# A nanobody against a ribosomal protein L7/L12 C-terminal domain-containing protein

The binder covers a surface where a largely hydrophobic strand, a lysine-rich loop and a charged helix meet. This surface belongs to a ribosomal protein L7/L12 C-terminal domain-containing protein, and the binder is a nanobody. All structures and binding effects here are computed, with none measured in a laboratory.

Target sequence: MELAVKKAFIDKNDKGKIYKVGETLHTDELNRVNDLVARGICVIKSLESKQAEKVTFQDNEYDLNVVKDALESINAPVAKNAGVKGVTKAIEALSDESVTALKEALEK

Starting nanobody: QWQLVESGGGLVQAGGSLRLSCTASGFTVSNNYMAWYRQTAGNEREWVAFIDDDGNTDYAKSVKGRFTISRDNAKNTVYLQMNSLKPEDTAVYYCATLTDLRGYDYEVHWGQGTPVTVSS

This is the structural model for those sequences.
Amino acid sequence: MELAVKKAFIDKNDKGKIYKVGETLHTDELNRVNDLVARGICVIKSLESKQAEKVTFQDNEYDLNVVKDALESINAPVAKNAGVKGVTKAIEALSDESVTALKEALEK
Amino acid sequence: QWQLVESGGGLVQAGGSLRLSCTASGFTVSNNYMAWYRQTAGNEREWVAFIDDDGNTDYAKSVKGRFTISRDNAKNTVYLQMNSLKPEDTAVYYCATLTDLRGYDYEVHWGQGTPVTVSS
């Protein structure tokens, strides 16, 4: 696990090891991670973009917004703020004809 | 508000002695782990000396036997007595508090630093 250092701190087992603001710490010791994060000394660097949200359709993954646009194009729109779960439910409710239309819209 | 103020730095000839002082406000030095670090231009800060809340001390190998960390609880002050000084001891000296973080790390609070120059 990688942590970004926000406040300087020192390794207890090596007083010469100073972690500076902006440095990356690698550790898998969960109690250490929890303590450093809870005190605001570090933050977790594994922040992934929400734009990478994916919807599964017929064993393929598509971007959430691509699927929402495709559903609108076949006259099966979802709520503007629909998330992955809502879009998945909407796909499951489609008729066989609409599923075929959606497949063709996504394959283009 | 926690503060550390170093004093006692200056110019000294090799073989000489100097005593640095670090006065704390906003907390009690005897209830904390205290340390001295030093830094030369272009380098990382180097640990020099440490004193725990029980008065146990530890030193870097480069200064052991020449430097002594101590404290005066009545004055809320930590000292670094530096004897047999060498030109390589030239640095900015920083007082620090080290707060134990659940047995893995220390949170550090630095003083402003006091420059020490040892001339040959």

Numbering is sequential along each chain and follows no antibody scheme. Initially, the binder's CDR3 lies against the strand and helix, while its framework meets target Lys15, Ile18 and Lys20. Each step modifies the current lead, the best design so far.

## Phe98, Pro106 and Tyr108

With phenylalanine in place of Leu98, proline in place of Tyr106 and tyrosine in place of Val108, predicted affinity decreases from the start. No reliable pose emerges. Binder Tyr106 shares a backbone hydrogen bond with target Ile10, which proline, lacking an amide hydrogen, could disrupt.

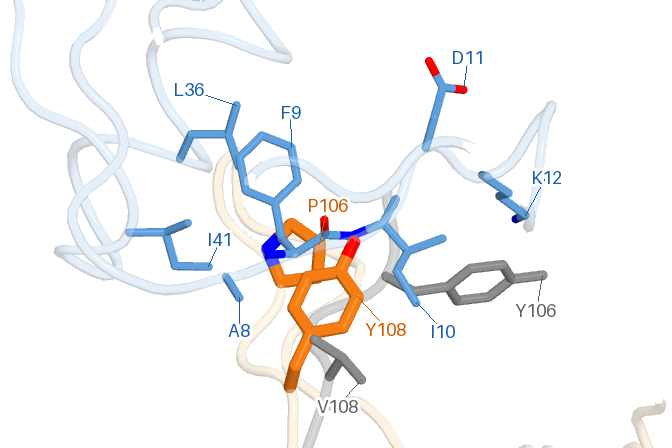
Binder Pro106 and Tyr108 overlaid on the earlier pose near target Ala8 and Ile10, with old side chains gray, new ones orange and target residues blue. These views use one predicted model apiece and draw its polar contacts as dashes; the description keeps to bonds found in a majority of the models.

## Arg101, Tyr102 and Trp108

Modelling arginine in place of Leu101, tyrosine in place of Arg102 and tryptophan in place of Val108 puts the variant below the current lead. Its placement is uncertain. Possible costs include positive charge beside target Arg39 and the loss of binder Arg102's salt bridge to target Asp35.

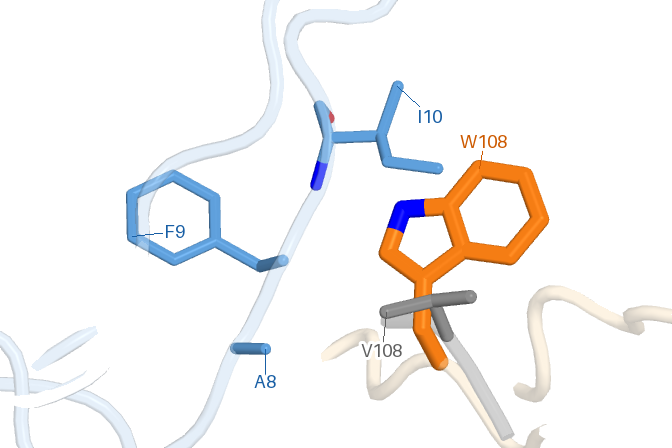
Binder Trp108 overlaid on the earlier pose, beside target Ala8, Phe9 and Ile10.

## Tyr105 and Tyr107

With tyrosine in place of both Asp105 and Glu107, affinity is expected to sink below the current lead's. No dependable complex results. Binder Asp105 had a salt bridge to target Arg32, which a neutral ring cannot supply, though either change could be responsible.

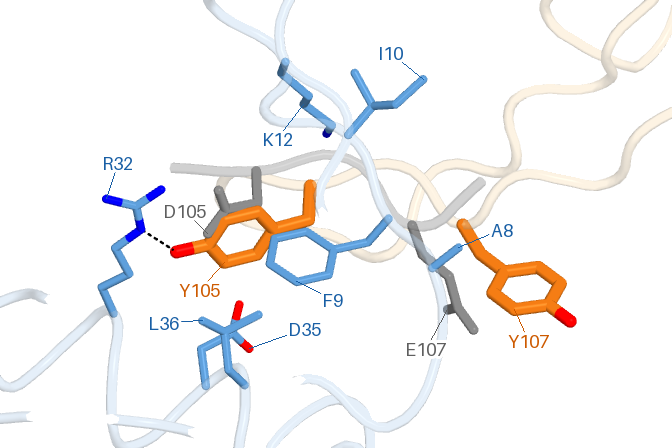
Binder Tyr105 and Tyr107 with target Phe9, Arg32 and Asp35.

## Tyr54

Predicted affinity is roughly maintained with tyrosine in place of Asp54. Neither side chain at this CDR2 position holds a lasting contact with the target, which likely explains the indifference. The change is not kept.

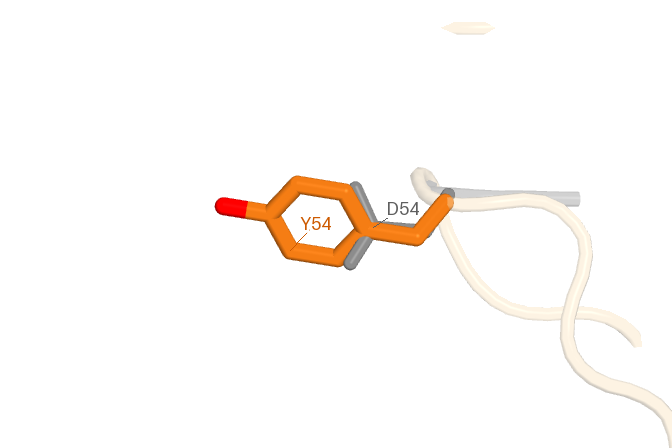
Tyrosine in place of binder Asp54, with no target residue near enough to draw.

## Asp106

Aspartate in place of Tyr106 is computed to rank below the current lead. The ring had rested against target Ile10 and Lys12, and the variant has no clear pose. A short acid may be poorly suited to lying near the target's hydrophobic Ile10 and acidic Asp11.

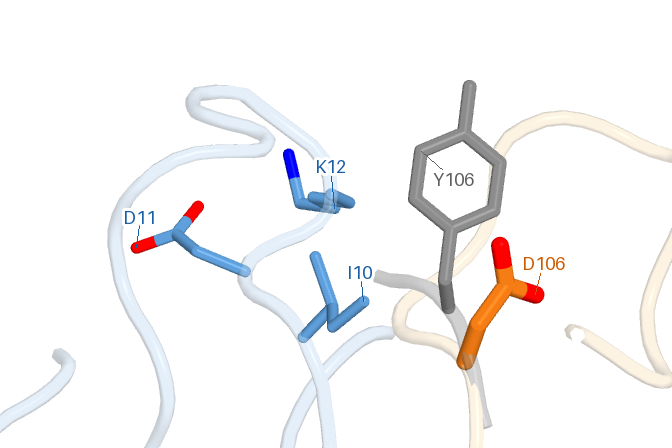
Binder Asp106 with target Ile10, Asp11 and Lys12.

## Tyr100 and Lys106

With tyrosine in place of Asp100 and lysine in place of Tyr106, predicted affinity rises, and this variant replaces the starting design as the current lead. Binder position 100 gives up a salt bridge to target Lys12, while position 106 loses its packing but keeps the backbone bond to target Ile10. Binder Asp105 now nestles against target Lys12 and Arg32, as binder Tyr104 leaves target Asn31 and Arg32. The loop may sit better overall, but neither change can be credited alone.

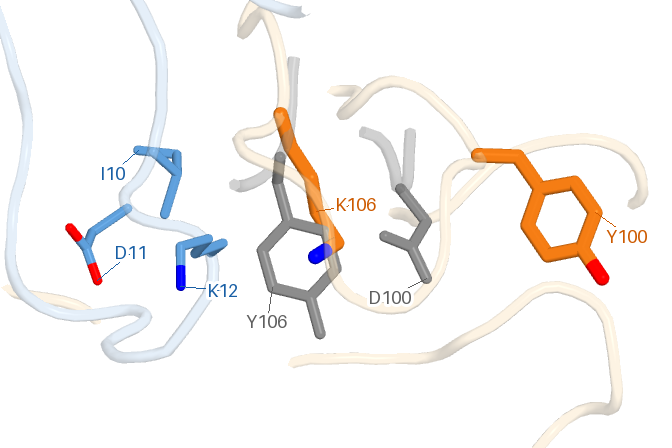
Binder Lys106 and Tyr100 with target Ile10, Asp11 and Lys12.

## Glu103

Predicted affinity decreases sharply with glutamate in place of Gly103. The glycine only grazes target Lys12, yet the variant cannot be placed reliably. Contacts do not explain this; CDR3 may need a backbone shape that glycine adopts more easily.

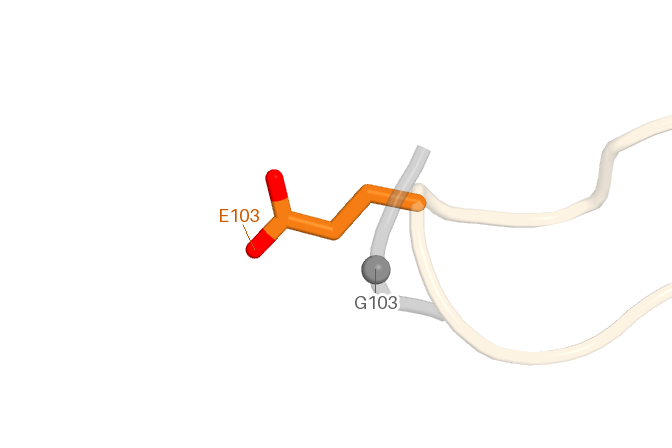
Glutamate in place of binder Gly103, with no target residue in drawing range.

## Val50 and Phe104

Modelling puts valine in place of Phe50, together with phenylalanine in place of Tyr104, below the current lead. These positions still lean on target Lys15 and Asp35, respectively, so the contacts leave the decline unexplained.

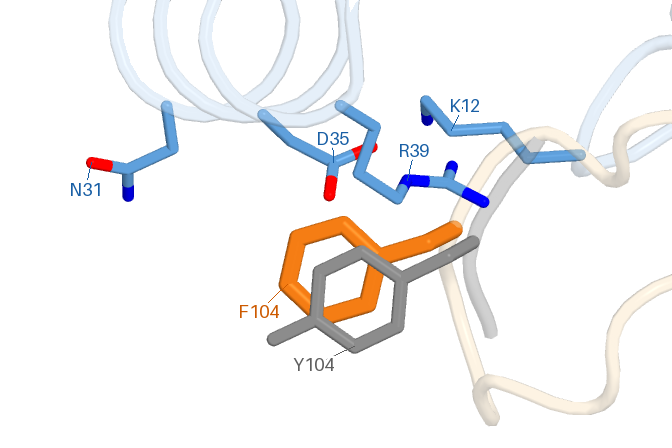
Binder Phe104 with target Lys12, Asn31, Asp35 and Arg39.

## Phe98 and Tyr106

With phenylalanine in place of Leu98 and tyrosine in place of Lys106, affinity is expected to sink far below the current lead's. Binder Leu98 had brushed target Ile10, the backbone partner of binder Lys106. Two rings might crowd that spot, but there is no trustworthy pose to confirm it.

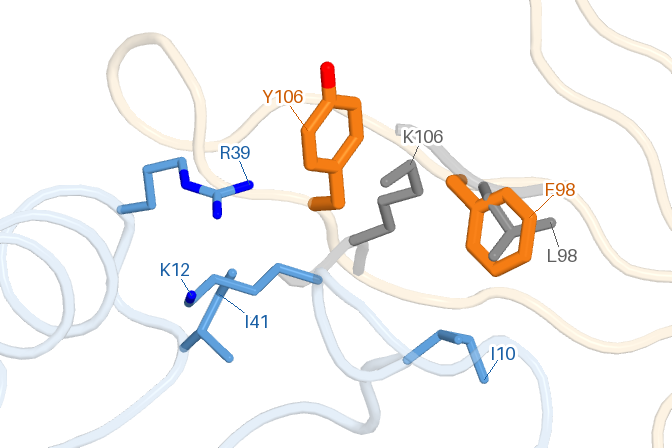
Binder Phe98 and Tyr106 overlaid on the earlier pose, near target Ile10, Lys12 and Arg39.

## Asp104, Tyr106 and Leu108

Predicted affinity decreases greatly with aspartate in place of Tyr104, tyrosine in place of Lys106 and leucine in place of Val108. The binding geometry is unresolved. In the current lead, Val108 fits against target Ala8, Phe9 and Ile10 and bonds to the Ala8 backbone. Leucine might disturb that fit, and the new acid might repel target Asp35.

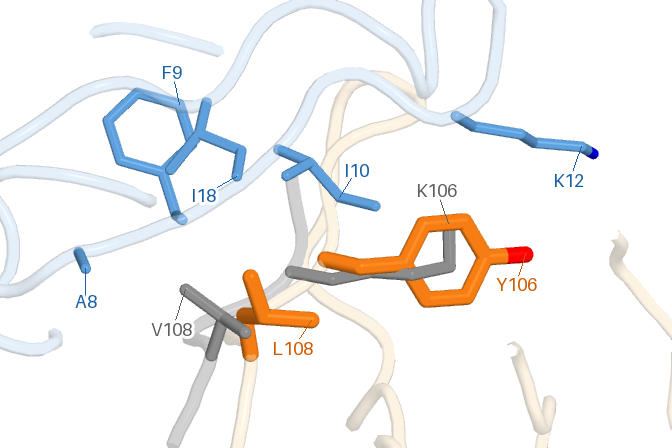
Binder Leu108 and Tyr106 with target Ala8, Phe9, Ile10 and Lys12.

## Asp50

Modelling ranks aspartate in place of Phe50 above the current lead, and the change is kept. Where the ring merely lay against target Lys15, the carboxylate forms a salt bridge. Binder Trp110 also gains packing with target Ile10. Pairing the lysine's charge appears more useful than covering its hydrocarbon stem.

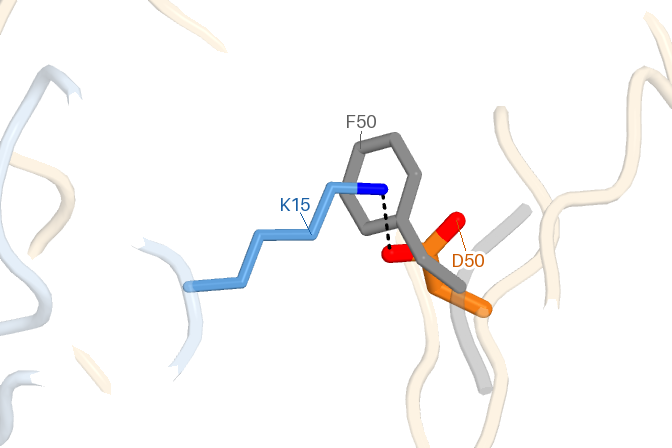
Aspartate in place of binder Phe50, beside target Lys15.

## Glu33, Gln101 and Gln104

With glutamate in place of Tyr33 and glutamine in place of both Leu101 and Tyr104, affinity is expected to rise above the current lead's. All three carry forward. Binder Gln104 adds a hydrogen bond to the existing packing against target Asp35, and a backbone hydrogen bond appears between binder Thr99 and target Arg39. Binder positions 33 and 101 lose their respective contacts with target Lys15 (already faint) and Arg39. The new bonds plausibly help, although no change is isolated.

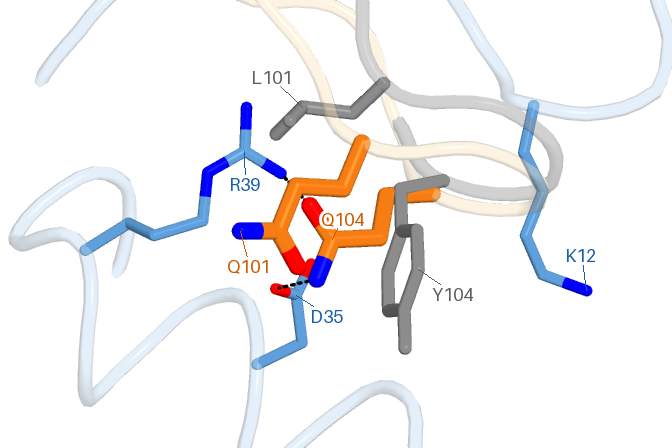
Binder Gln104 and Gln101 with target Lys12, Asp35 and Arg39.

## Pro98, Phe100 and Asp107

Predicted affinity decreases steeply with proline in place of Leu98, phenylalanine in place of Tyr100 and aspartate in place of Glu107. The original residues only skim the target, yet no convincing pose remains. Proline may distort the base of CDR3, though the contacts identify no cause.

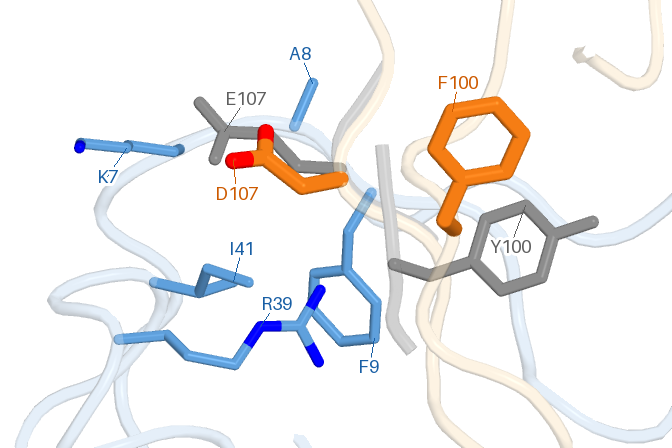
Binder Asp107 and Phe100 with target Lys7, Arg39 and Ile41.

## Phe106

Phenylalanine in place of Lys106 is computed to fall far below the current lead. It keeps the backbone bond to target Ile10 and adds packing against target Ile10, Lys12 and Lys15. Binder Glu33 and Glu107 even gain salt bridges. However, binder Asp58 loses its salt bridge to target Lys15, and binder Val108 its backbone bond to target Ala8. The ring seems to displace interactions worth more than those it adds.

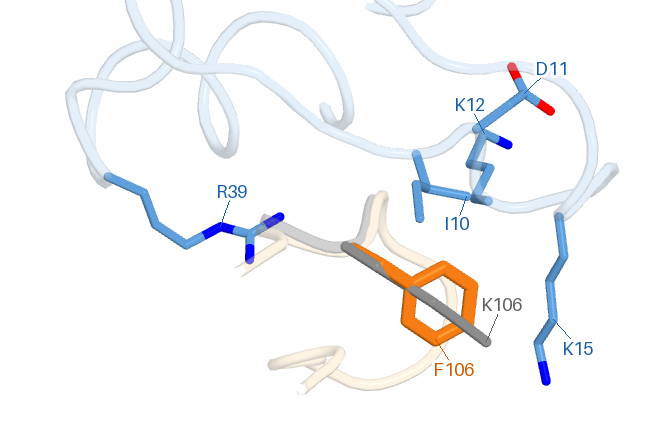
Binder Phe106 with target Ile10, Lys12 and Lys15.

## Asp107

With aspartate in place of Glu107, affinity is expected to sink below the current lead's. Glutamate lightly touches several target residues, including Lys7 and Ile41, whereas the shorter acid settles against Ile41. Binder Val108 again loses its backbone bond to target Ala8, a likely source of the cost.

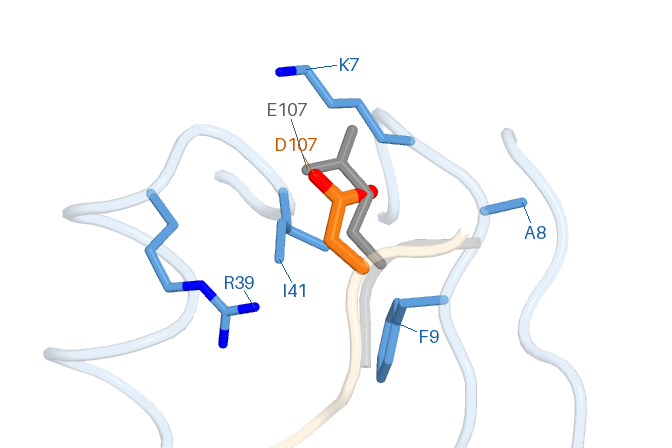
Binder Asp107 with target Lys7, Ala8 and Ile41.

## Phe50 and Tyr106

Predicted affinity decreases sharply with phenylalanine in place of Asp50 and tyrosine in place of Lys106. Both restored rings press against target Lys15, and the tyrosine hydrogen-bonds to it. Yet that lysine loses its salt bridges to binder positions 50 and 58, and binder Val108 loses its bond to target Ala8. Extra packing again seems a poor exchange.

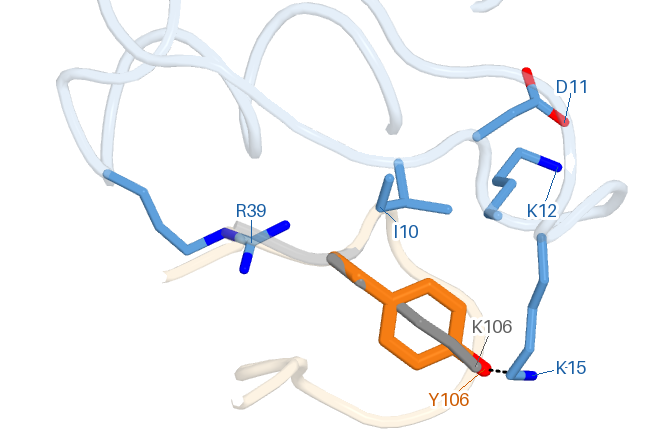
Binder Tyr106 with target Ile10, Lys12 and Lys15.

## Tyr32 and Ile99

Modelling puts tyrosine in place of Asn32, with isoleucine in place of Thr99, above the current lead, and both are kept. Binder position 32 has no stable target contact before or after, and position 99 retains its backbone hydrogen bond to target Arg39. The contacts do not account for the gain.

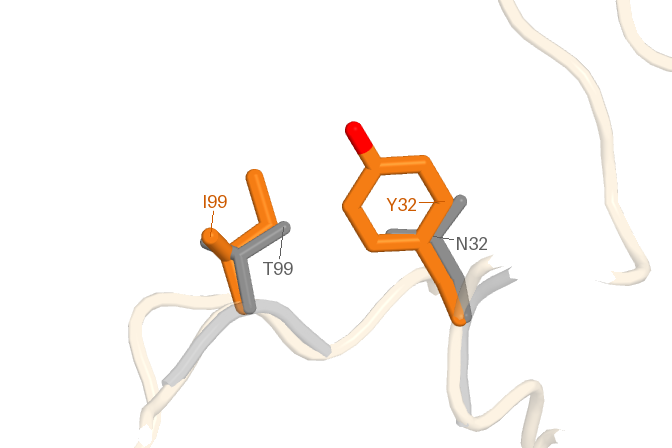
Binder Ile99 and Tyr32, with no target residue close enough to show.

## Leu103 and Thr106

With leucine in place of Gly103 and threonine in place of Lys106, affinity is expected to sink far below the current lead's. No pose is secure enough to show whether the backbone bond to target Ile10 survives. The result fits a need for glycine, though threonine may contribute.

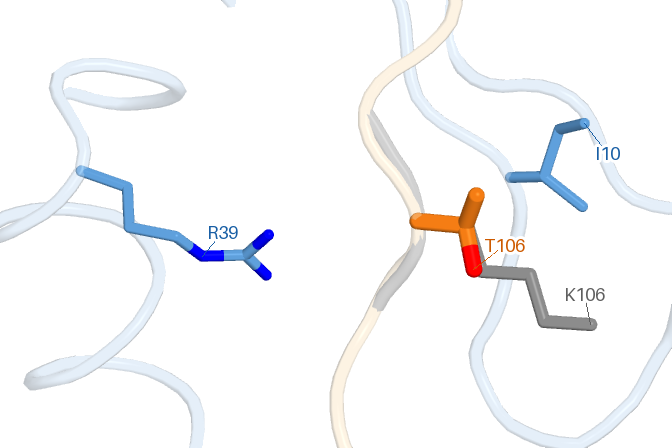
Binder Thr106 with target Ile10 and Arg39.

## Glu100 and Asp104

Predicted affinity decreases with glutamate in place of Tyr100 and aspartate in place of Gln104. Binder position 100 still just brushes target Arg39. Binder Gln104, whose amide both donates and accepts hydrogen bonds, had bonded to target Asp35 and Arg39. Aspartate loses both bonds and sets negative charge beside Asp35, probably an unfavorable trade. Binder Trp110 also loses its packing with target Ile10.

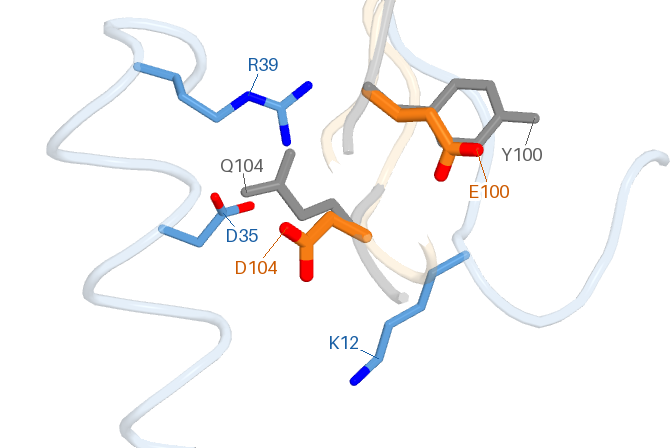
Binder Asp104 and Glu100 with target Lys12, Asp35 and Arg39.

## The final design

The best design carries Tyr32, Glu33, Asp50, Ile99, Tyr100, Gln101, Gln104 and Lys106. It is predicted to bind far better than the start, with a confidently modelled interface.

Final sequence: QWQLVESGGGLVQAGGSLRLSCTASGFTVSNYEMAWYRQTAGNEREWVADIDDDGNTDYAKSVKGRFTISRDNAKNTVYLQMNSLKPEDTAVYYCATLIYQRGQDKEVHWGQGTPVTVSS

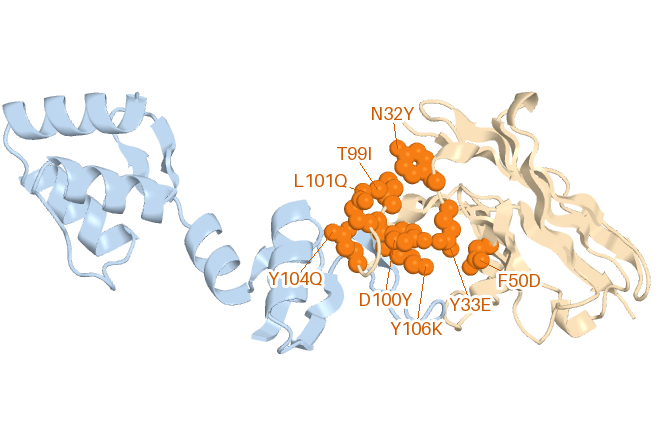
The final complex, with the target pale blue, the binder pale orange and side chains that differ from the start as orange spheres.

## What this target wants

Along the target strand, the predictions favor backbone pairing from binder Lys106 and Val108 to target Ile10 and Ala8. Binder Val108, Tyr37 and Trp110 supply hydrophobic cover over the patch around target Ile10 and Ile18.

Around that patch, they favor acids facing positive charges: binder Asp50 and Asp58 at target Lys15, binder Glu44 at target Lys20, and binder Asp105 at target Arg32. Of these acids, only Asp50 is tested alone. Where target Asp35 and Arg39 present opposite charges together, a neutral amide at binder position 104 appears suitable.

The predictions argue against replacing binder Gly103, shortening binder Glu107, putting an acid opposite target Asp35, or exchanging binder Lys106 for an aromatic residue. Added packing is disfavored here when it comes at the expense of backbone pairing and established salt bridges.